# Side-chain swaps in a minibinder against adenylate kinase

The surface covered on adenylate kinase ran from the glycine-rich phosphate-binding loop and the helix after it, past several arginines, to a proline-rich loop with exposed hydrophobic side chains. The binder was a three-helix protein of 76 residues.

Target sequence: MTLNIVMLGPPGAGKGTQGERLAREYGVPRIATGDILREAVVARTELGCLAKATMEAGQLVGDEVMIAIVKGRLLQADTRQGFVLDGFPRTVRQAEALDALVSARGVLTILHIVVPLDELARRVASRRICGQCGTTAGPLAPPDAVCVVCGGALVQRTDDSVEIVRKRLRVFERETAPLVQYYQRRPTFFEIDGNQLPDRVSAAMRSAVGAASEVGSAATRTPHRRTADRR

Starting binder: MTREERKRFENIYYNYAYLFETYVDEGEIDSEEEVEIYLRYLEIAIEIYHKDVKFKEELKERLRERFFKIFEEAQY

All structures and changes in binding described here were predicted, and none was measured. Each mutant was built on the best design so far, the incumbent, and compared with it.

## 1. Y16L

Replacing Tyr16 in the binder's first helix with leucine was predicted to be harmful. Neither the starting design nor this mutant could be placed reliably on the target, so the cost of losing the ring could not be traced to a contact.

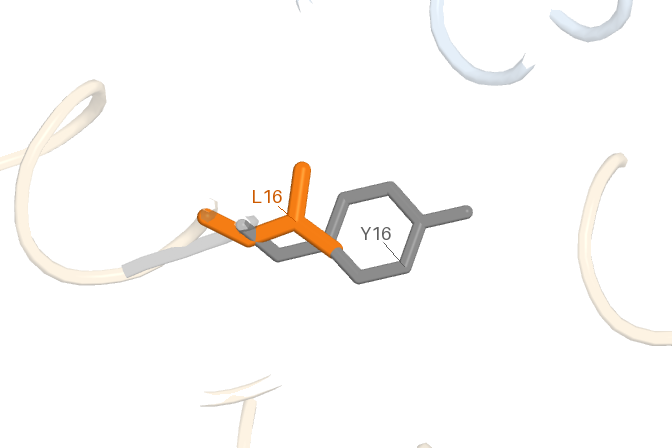
Y16L, with the old binder laid onto the new pose, the old side chain gray and the new one orange; target residues, blue in close-ups, were too distant to be drawn. Only one of the repeated predictions is pictured each time, with dashes for its possible hydrogen bonds; a bond that most other predictions lack is treated as absent in the text.

## 2. Y41V and I70R

Computed binding went down when Y41V in the second helix was paired with I70R in the third. One swap shrank an aromatic side chain and the other put a charge in place of a hydrophobic one. Either might have disturbed the packing of the helices, but the pose remained uncertain and their effects could not be separated.

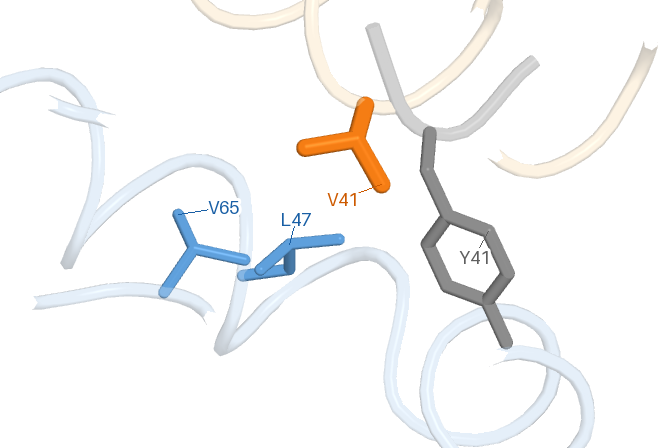
Y41V, with the old binder laid onto the new pose, beside target Leu47 and Val65.

## 3. D25M

The modelled interaction got weaker with D25M. Late in the binder's first helix, a short carboxylate gave way to a longer, nonpolar side chain. There was no trustworthy pose before or after to show what either residue touched.

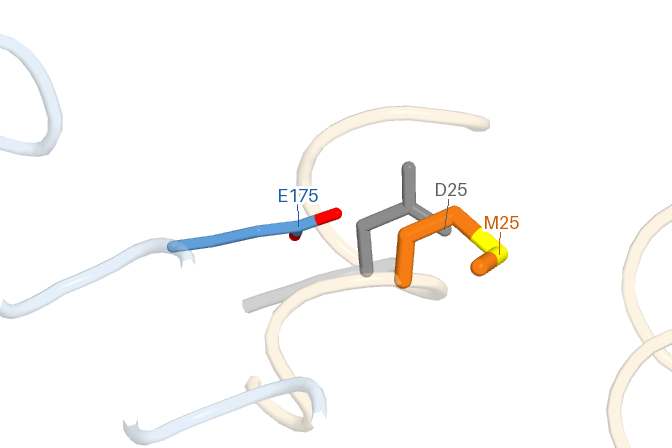
D25M and target Glu175, with the old binder superimposed on the new pose.

## 4. E28Q and R40L

Together, E28Q and R40L were predicted to be damaging. They removed a negative charge from the loop after the binder's first helix and a positive one from its second helix. The binding mode was still unresolved, and neither swap could be singled out.

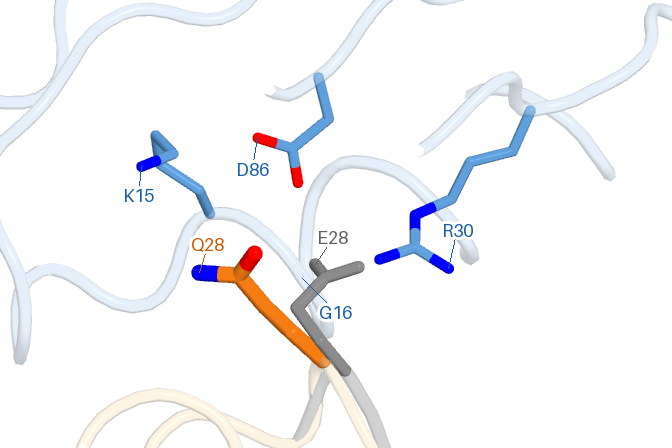
E28Q with target Lys15, Gly16, Arg30 and Asp86, the old binder overlaid on the new pose.

## 5. E26V

Predicted affinity fell with E26V, at the end of the binder's first helix. Valine is uncharged and, being beta-branched, generally suits a helix less well than glutamate. Either property might have mattered, but no dependable contacts were available to decide.

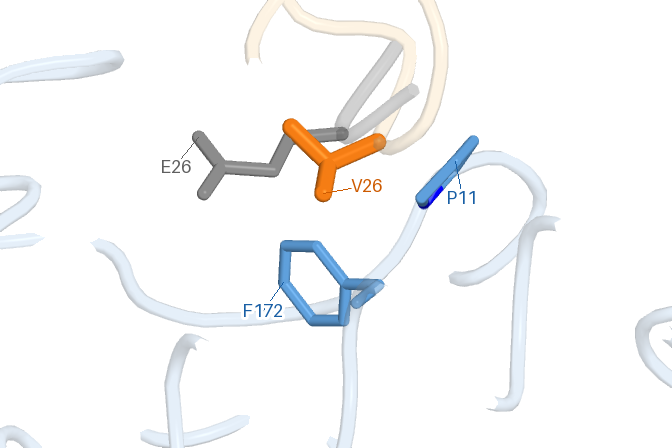
E26V near target Pro11 and Phe172, with the old binder laid onto the new pose.

## 6. E26I and Y41M

The combination of E26I and Y41M also weakened the modelled interaction, again without a settled pose. Binder positions 26 and 41 had now each received different aliphatic residues in losing mutants. That hinted at a preference for the original glutamate and tyrosine, although Tyr41 had never been changed alone.

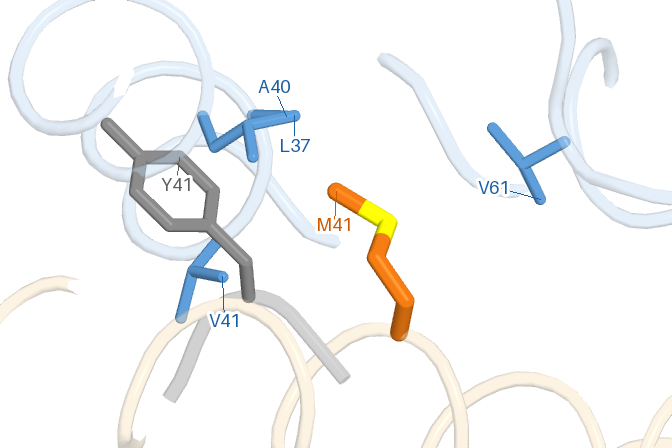
Y41M among target Leu37, Ala40, Val41 and Val61, with the old binder overlaid on the new pose.

## 7. R40A

Trimming the binder's Arg40 to alanine was predicted to be harmful. Alanine sits comfortably in a helix, so the loss of arginine's charge or reach seemed a likelier cause than backbone strain. The placement was too uncertain to identify a partner on the target.

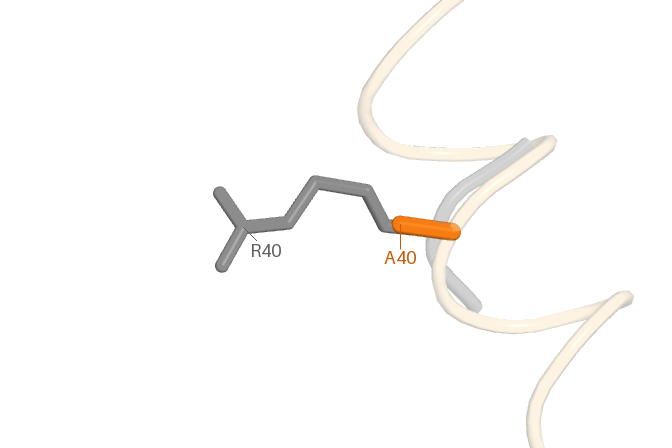
R40A, with the old binder superimposed on the new pose and no target residue near enough to draw.

## 8. E21Y

With E21Y, computed binding went down. A bulky aromatic ring replaced a carboxylate in the binder's first helix, and the complex remained too poorly defined to explain the result. The starting design was still the incumbent.

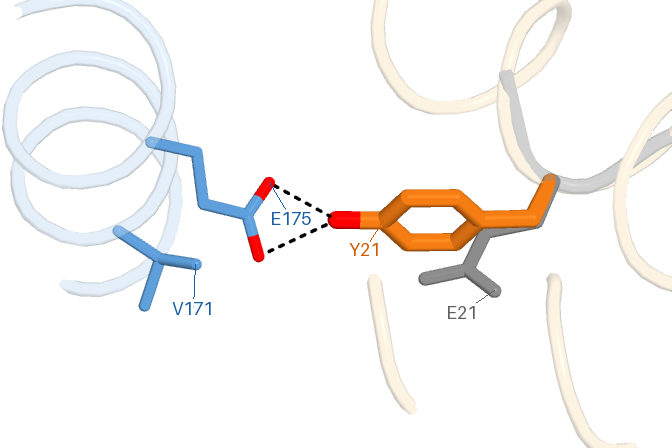
E21Y beside target Val171 and Glu175, with the old binder laid onto the new pose.

## 9. E33R

Predicted affinity rose with E33R, and this mutant became the incumbent. The binder now adopted a well-defined pose, in which Arg33, near the start of its second helix, only grazed the target's Val149.

So light a contact hardly explained the gain. The old Glu33 lay in a very acidic stretch of the binder, and reversing its charge may have eased local repulsion and steadied the helix.

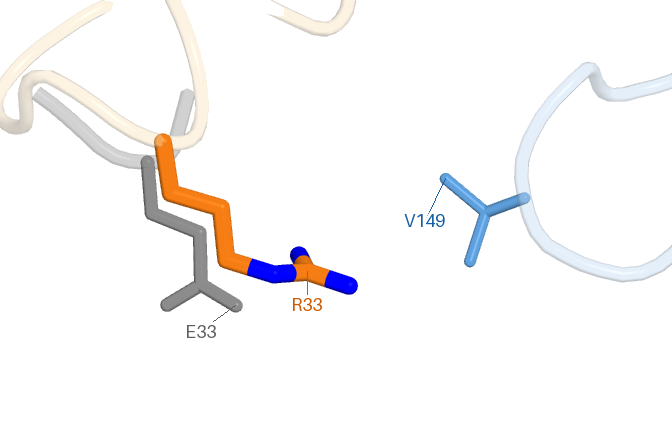
E33R next to target Val149.

## 10. Y14P

The Y14P swap was predicted to be damaging. In the incumbent, Tyr14 of the first helix lay against the target's Thr17 and Arg21; with proline there, the binder lost its defined placement. Proline lacks both the ring and the backbone NH needed for helical hydrogen bonding, so it probably cost packing and helix geometry together.

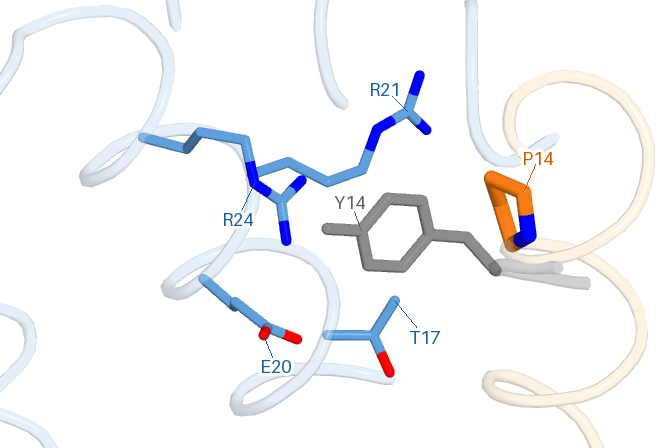
Y14P facing target Thr17, Glu20, Arg21 and Arg24.

## 11. Y14W

At the same position, Y14W was predicted to be tolerated, with no clear change, and the incumbent stayed. Tryptophan kept the packing against target Thr17 and Arg21 and extended it to Glu20 and Arg24. Meanwhile the binder's Arg66 came close to the target's Arg24, and repulsion between them may have offset the broader contact.

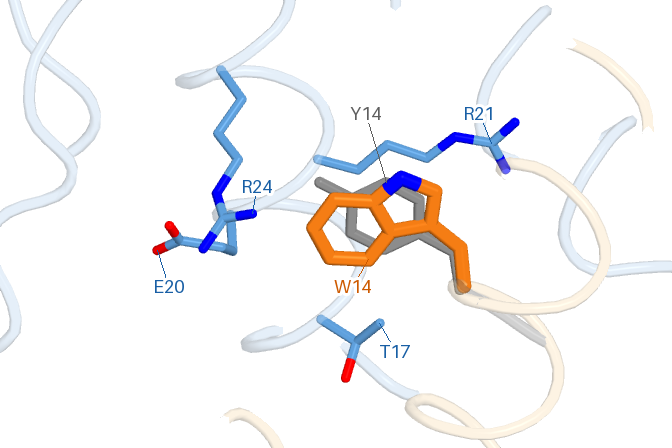
Y14W against target Thr17, Glu20, Arg21 and Arg24.

## 12. E21S and R66T

The modelled interaction got much weaker with E21S and R66T, and the pose became unreliable. The binder's Glu21 had rested against target Gly14 and Gly16, hydrogen bonding to the backbone of Gly16 and Thr17 and to the Thr17 side chain. Binder Arg66, in the third helix, had lain against target Glu20, near the like-charged Arg30.

This part of the target normally cradles phosphate, so a carboxylate is a natural guest, whereas serine is short and neutral. Losing Glu21 was therefore the more plausible cause, consistent with E21Y, but the paired swaps left that unproven.

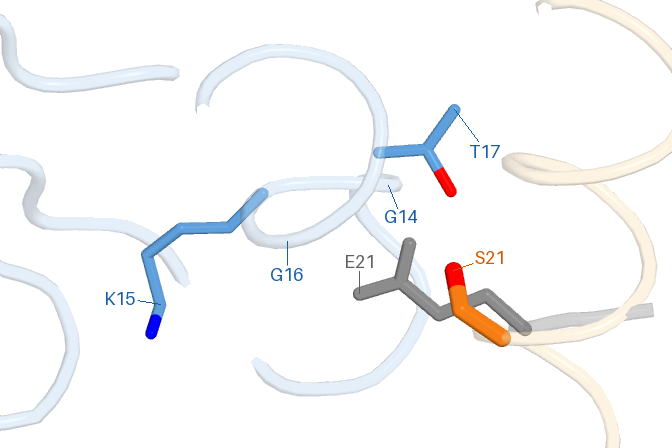
E21S with target Gly14, Lys15, Gly16 and Thr17, the mutant laid onto the earlier design's pose.

## 13. I48K

In the second helix, I48K was predicted to be helpful and was carried forward with E33R. Isoleucine had packed against the target's Pro142; lysine preserved that contact and added a salt bridge to Asp144. Its hydrocarbon stem and charged tip seemed well matched to a proline with an acidic neighbour.

Elsewhere, binder Tyr38 gained packing against target Thr136 and Ala137, while binder Thr22 lost a hydrogen bond to Arg127.

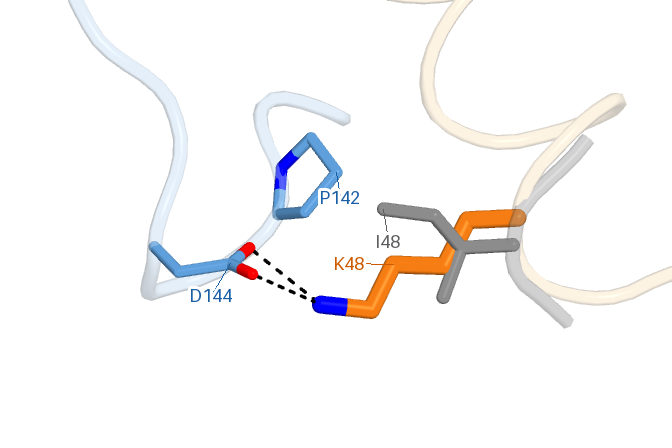
I48K beside target Pro142 and Asp144.

## 14. Y38A

Computed binding went up with Y38A, making this mutant the incumbent. Tyr38 of the second helix had covered the target from Thr136 to Pro139, whereas alanine merely brushed Leu140.

The first helix changed its contacts too. The binder's Ala17 backbone gained a hydrogen bond to target Thr17, and binder Tyr23 gained one to the Thr136 backbone. Target Arg127 now bonded to the side chain of binder Thr22 instead of its backbone, and lost its packing with Tyr23 and its salt bridge with Glu28. The bulky ring may have prevented the rest of the binder from seating well.

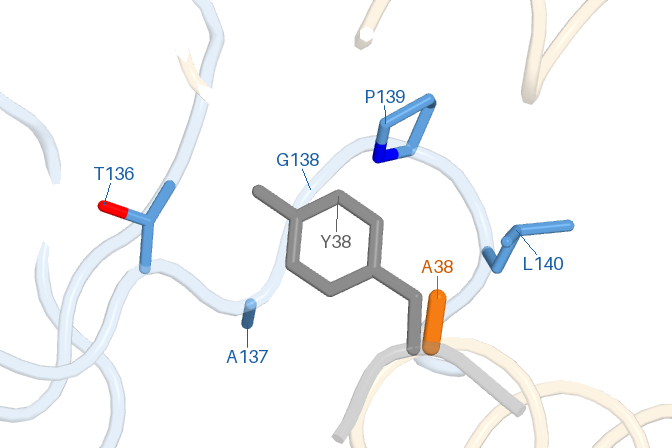
Y38A alongside target Thr136, Ala137, Gly138, Pro139 and Leu140.

## 15. Y14W and A38E

The pair Y14W and A38E was predicted to be advantageous, and both were kept. Trp14 gave up tyrosine's hydrogen bond to target Arg24 but packed across Thr17, Glu20, Arg21 and Arg24. Glu38 replaced alanine's faint touch on target Leu140 with a hydrogen bond to the Gly138 backbone.

Binder Tyr23 gained packing against target Arg127 and Ala137, and its hydrogen bond moved from the backbone of Thr136 to the side chain. Binder Tyr18 lost its contact with Thr17, and Thr22 its bond to Arg127. The earlier neutral result for Y14W pointed toward Glu38, but it came from a different background, so the credit could not be firmly assigned.

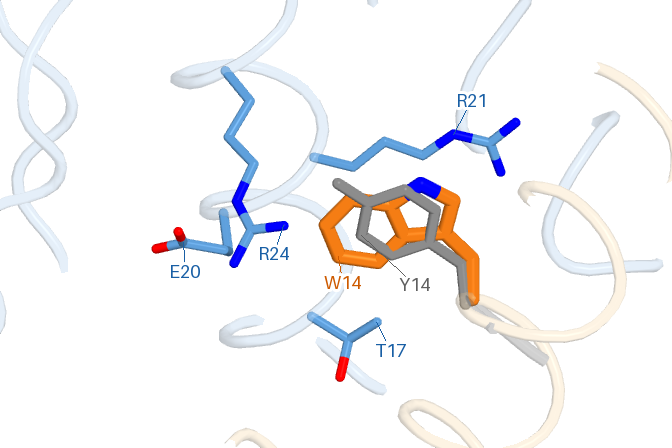
Y14W with target Thr17, Glu20, Arg21 and Arg24.

## 16. K48Y

K48Y was predicted to be harmless but brought no gain, so the incumbent kept its lysine. Tyrosine held on to target Pro142 and exchanged the Asp144 salt bridge for packing against Pro143, while binder Tyr23 lost a hydrogen bond to the Gly138 backbone. Aromatic rings sit well on prolines, which may have compensated for the lost charge pair.

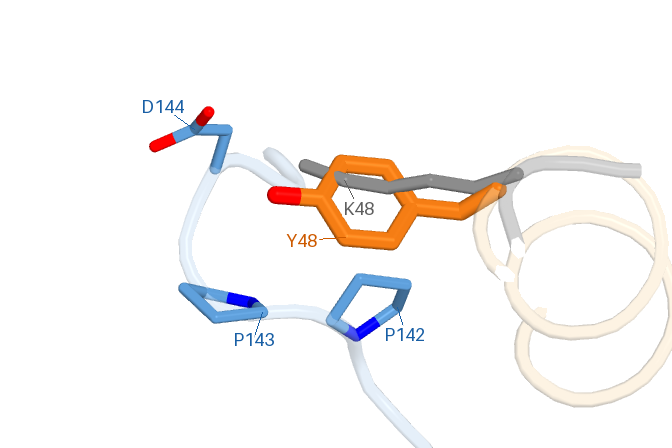
K48Y beside target Pro142, Pro143 and Asp144.

## The best design and what the target wants

Mutant 15 was the best overall, differing from the start by Y14W, E33R, Y38E and I48K. Its predicted binding was far better than the start's, and its interface was modelled with confidence.

Final binder: MTREERKRFENIYWNYAYLFETYVDEGEIDSEREVEIELRYLEIAIEKYHKDVKFKEELKERLRERFFKIFEEAQY

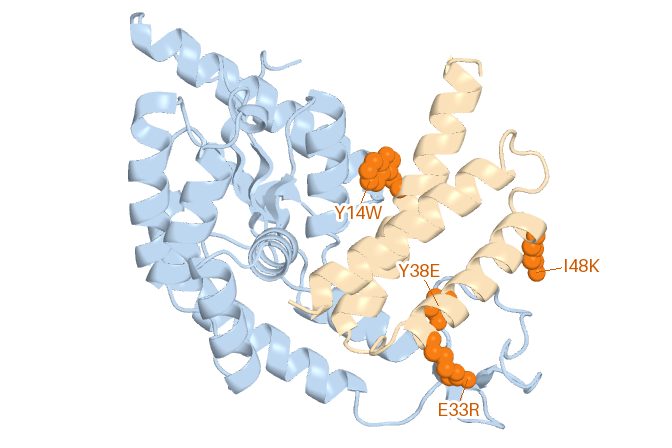
The whole final complex, with the target pale blue, the binder pale orange and the side chains that differ from the start as orange spheres.

The predictions favored a first helix that brought acidic side chains to the phosphate-binding loop and nearby arginines. Binder Glu21 bonded to target Gly16 and Thr17, and Asp25 to the Gly12 backbone, while Glu26 and the loop residue Glu28 paired with Arg127 and Arg157, respectively. Aromatics flanked them: tyrosine or tryptophan at binder position 14 on the target's helix, Tyr18 against Gly14 and Pro198, and Tyr23 reaching from Arg127 to Pro139.

Along the proline-rich loop, the models favored hydrophobic packing, notably binder Tyr41 against target Leu140, Val148 and their neighbours. Binder position 48 did best with a side chain reaching beyond Pro142, either lysine or tyrosine. Position 38 suited alanine or, alongside Trp14, glutamate, and position 33 preferred arginine to glutamate despite making little contact.

The predictions argued against proline at binder position 14 and a bulky tyrosine at 38. They also disfavored replacing the acids at 21, 25 and 26, or Arg40, though those mutants had uncertain poses. The case for keeping Glu28, Tyr41, Arg66 and Ile70 was less direct, since each was changed only together with another residue.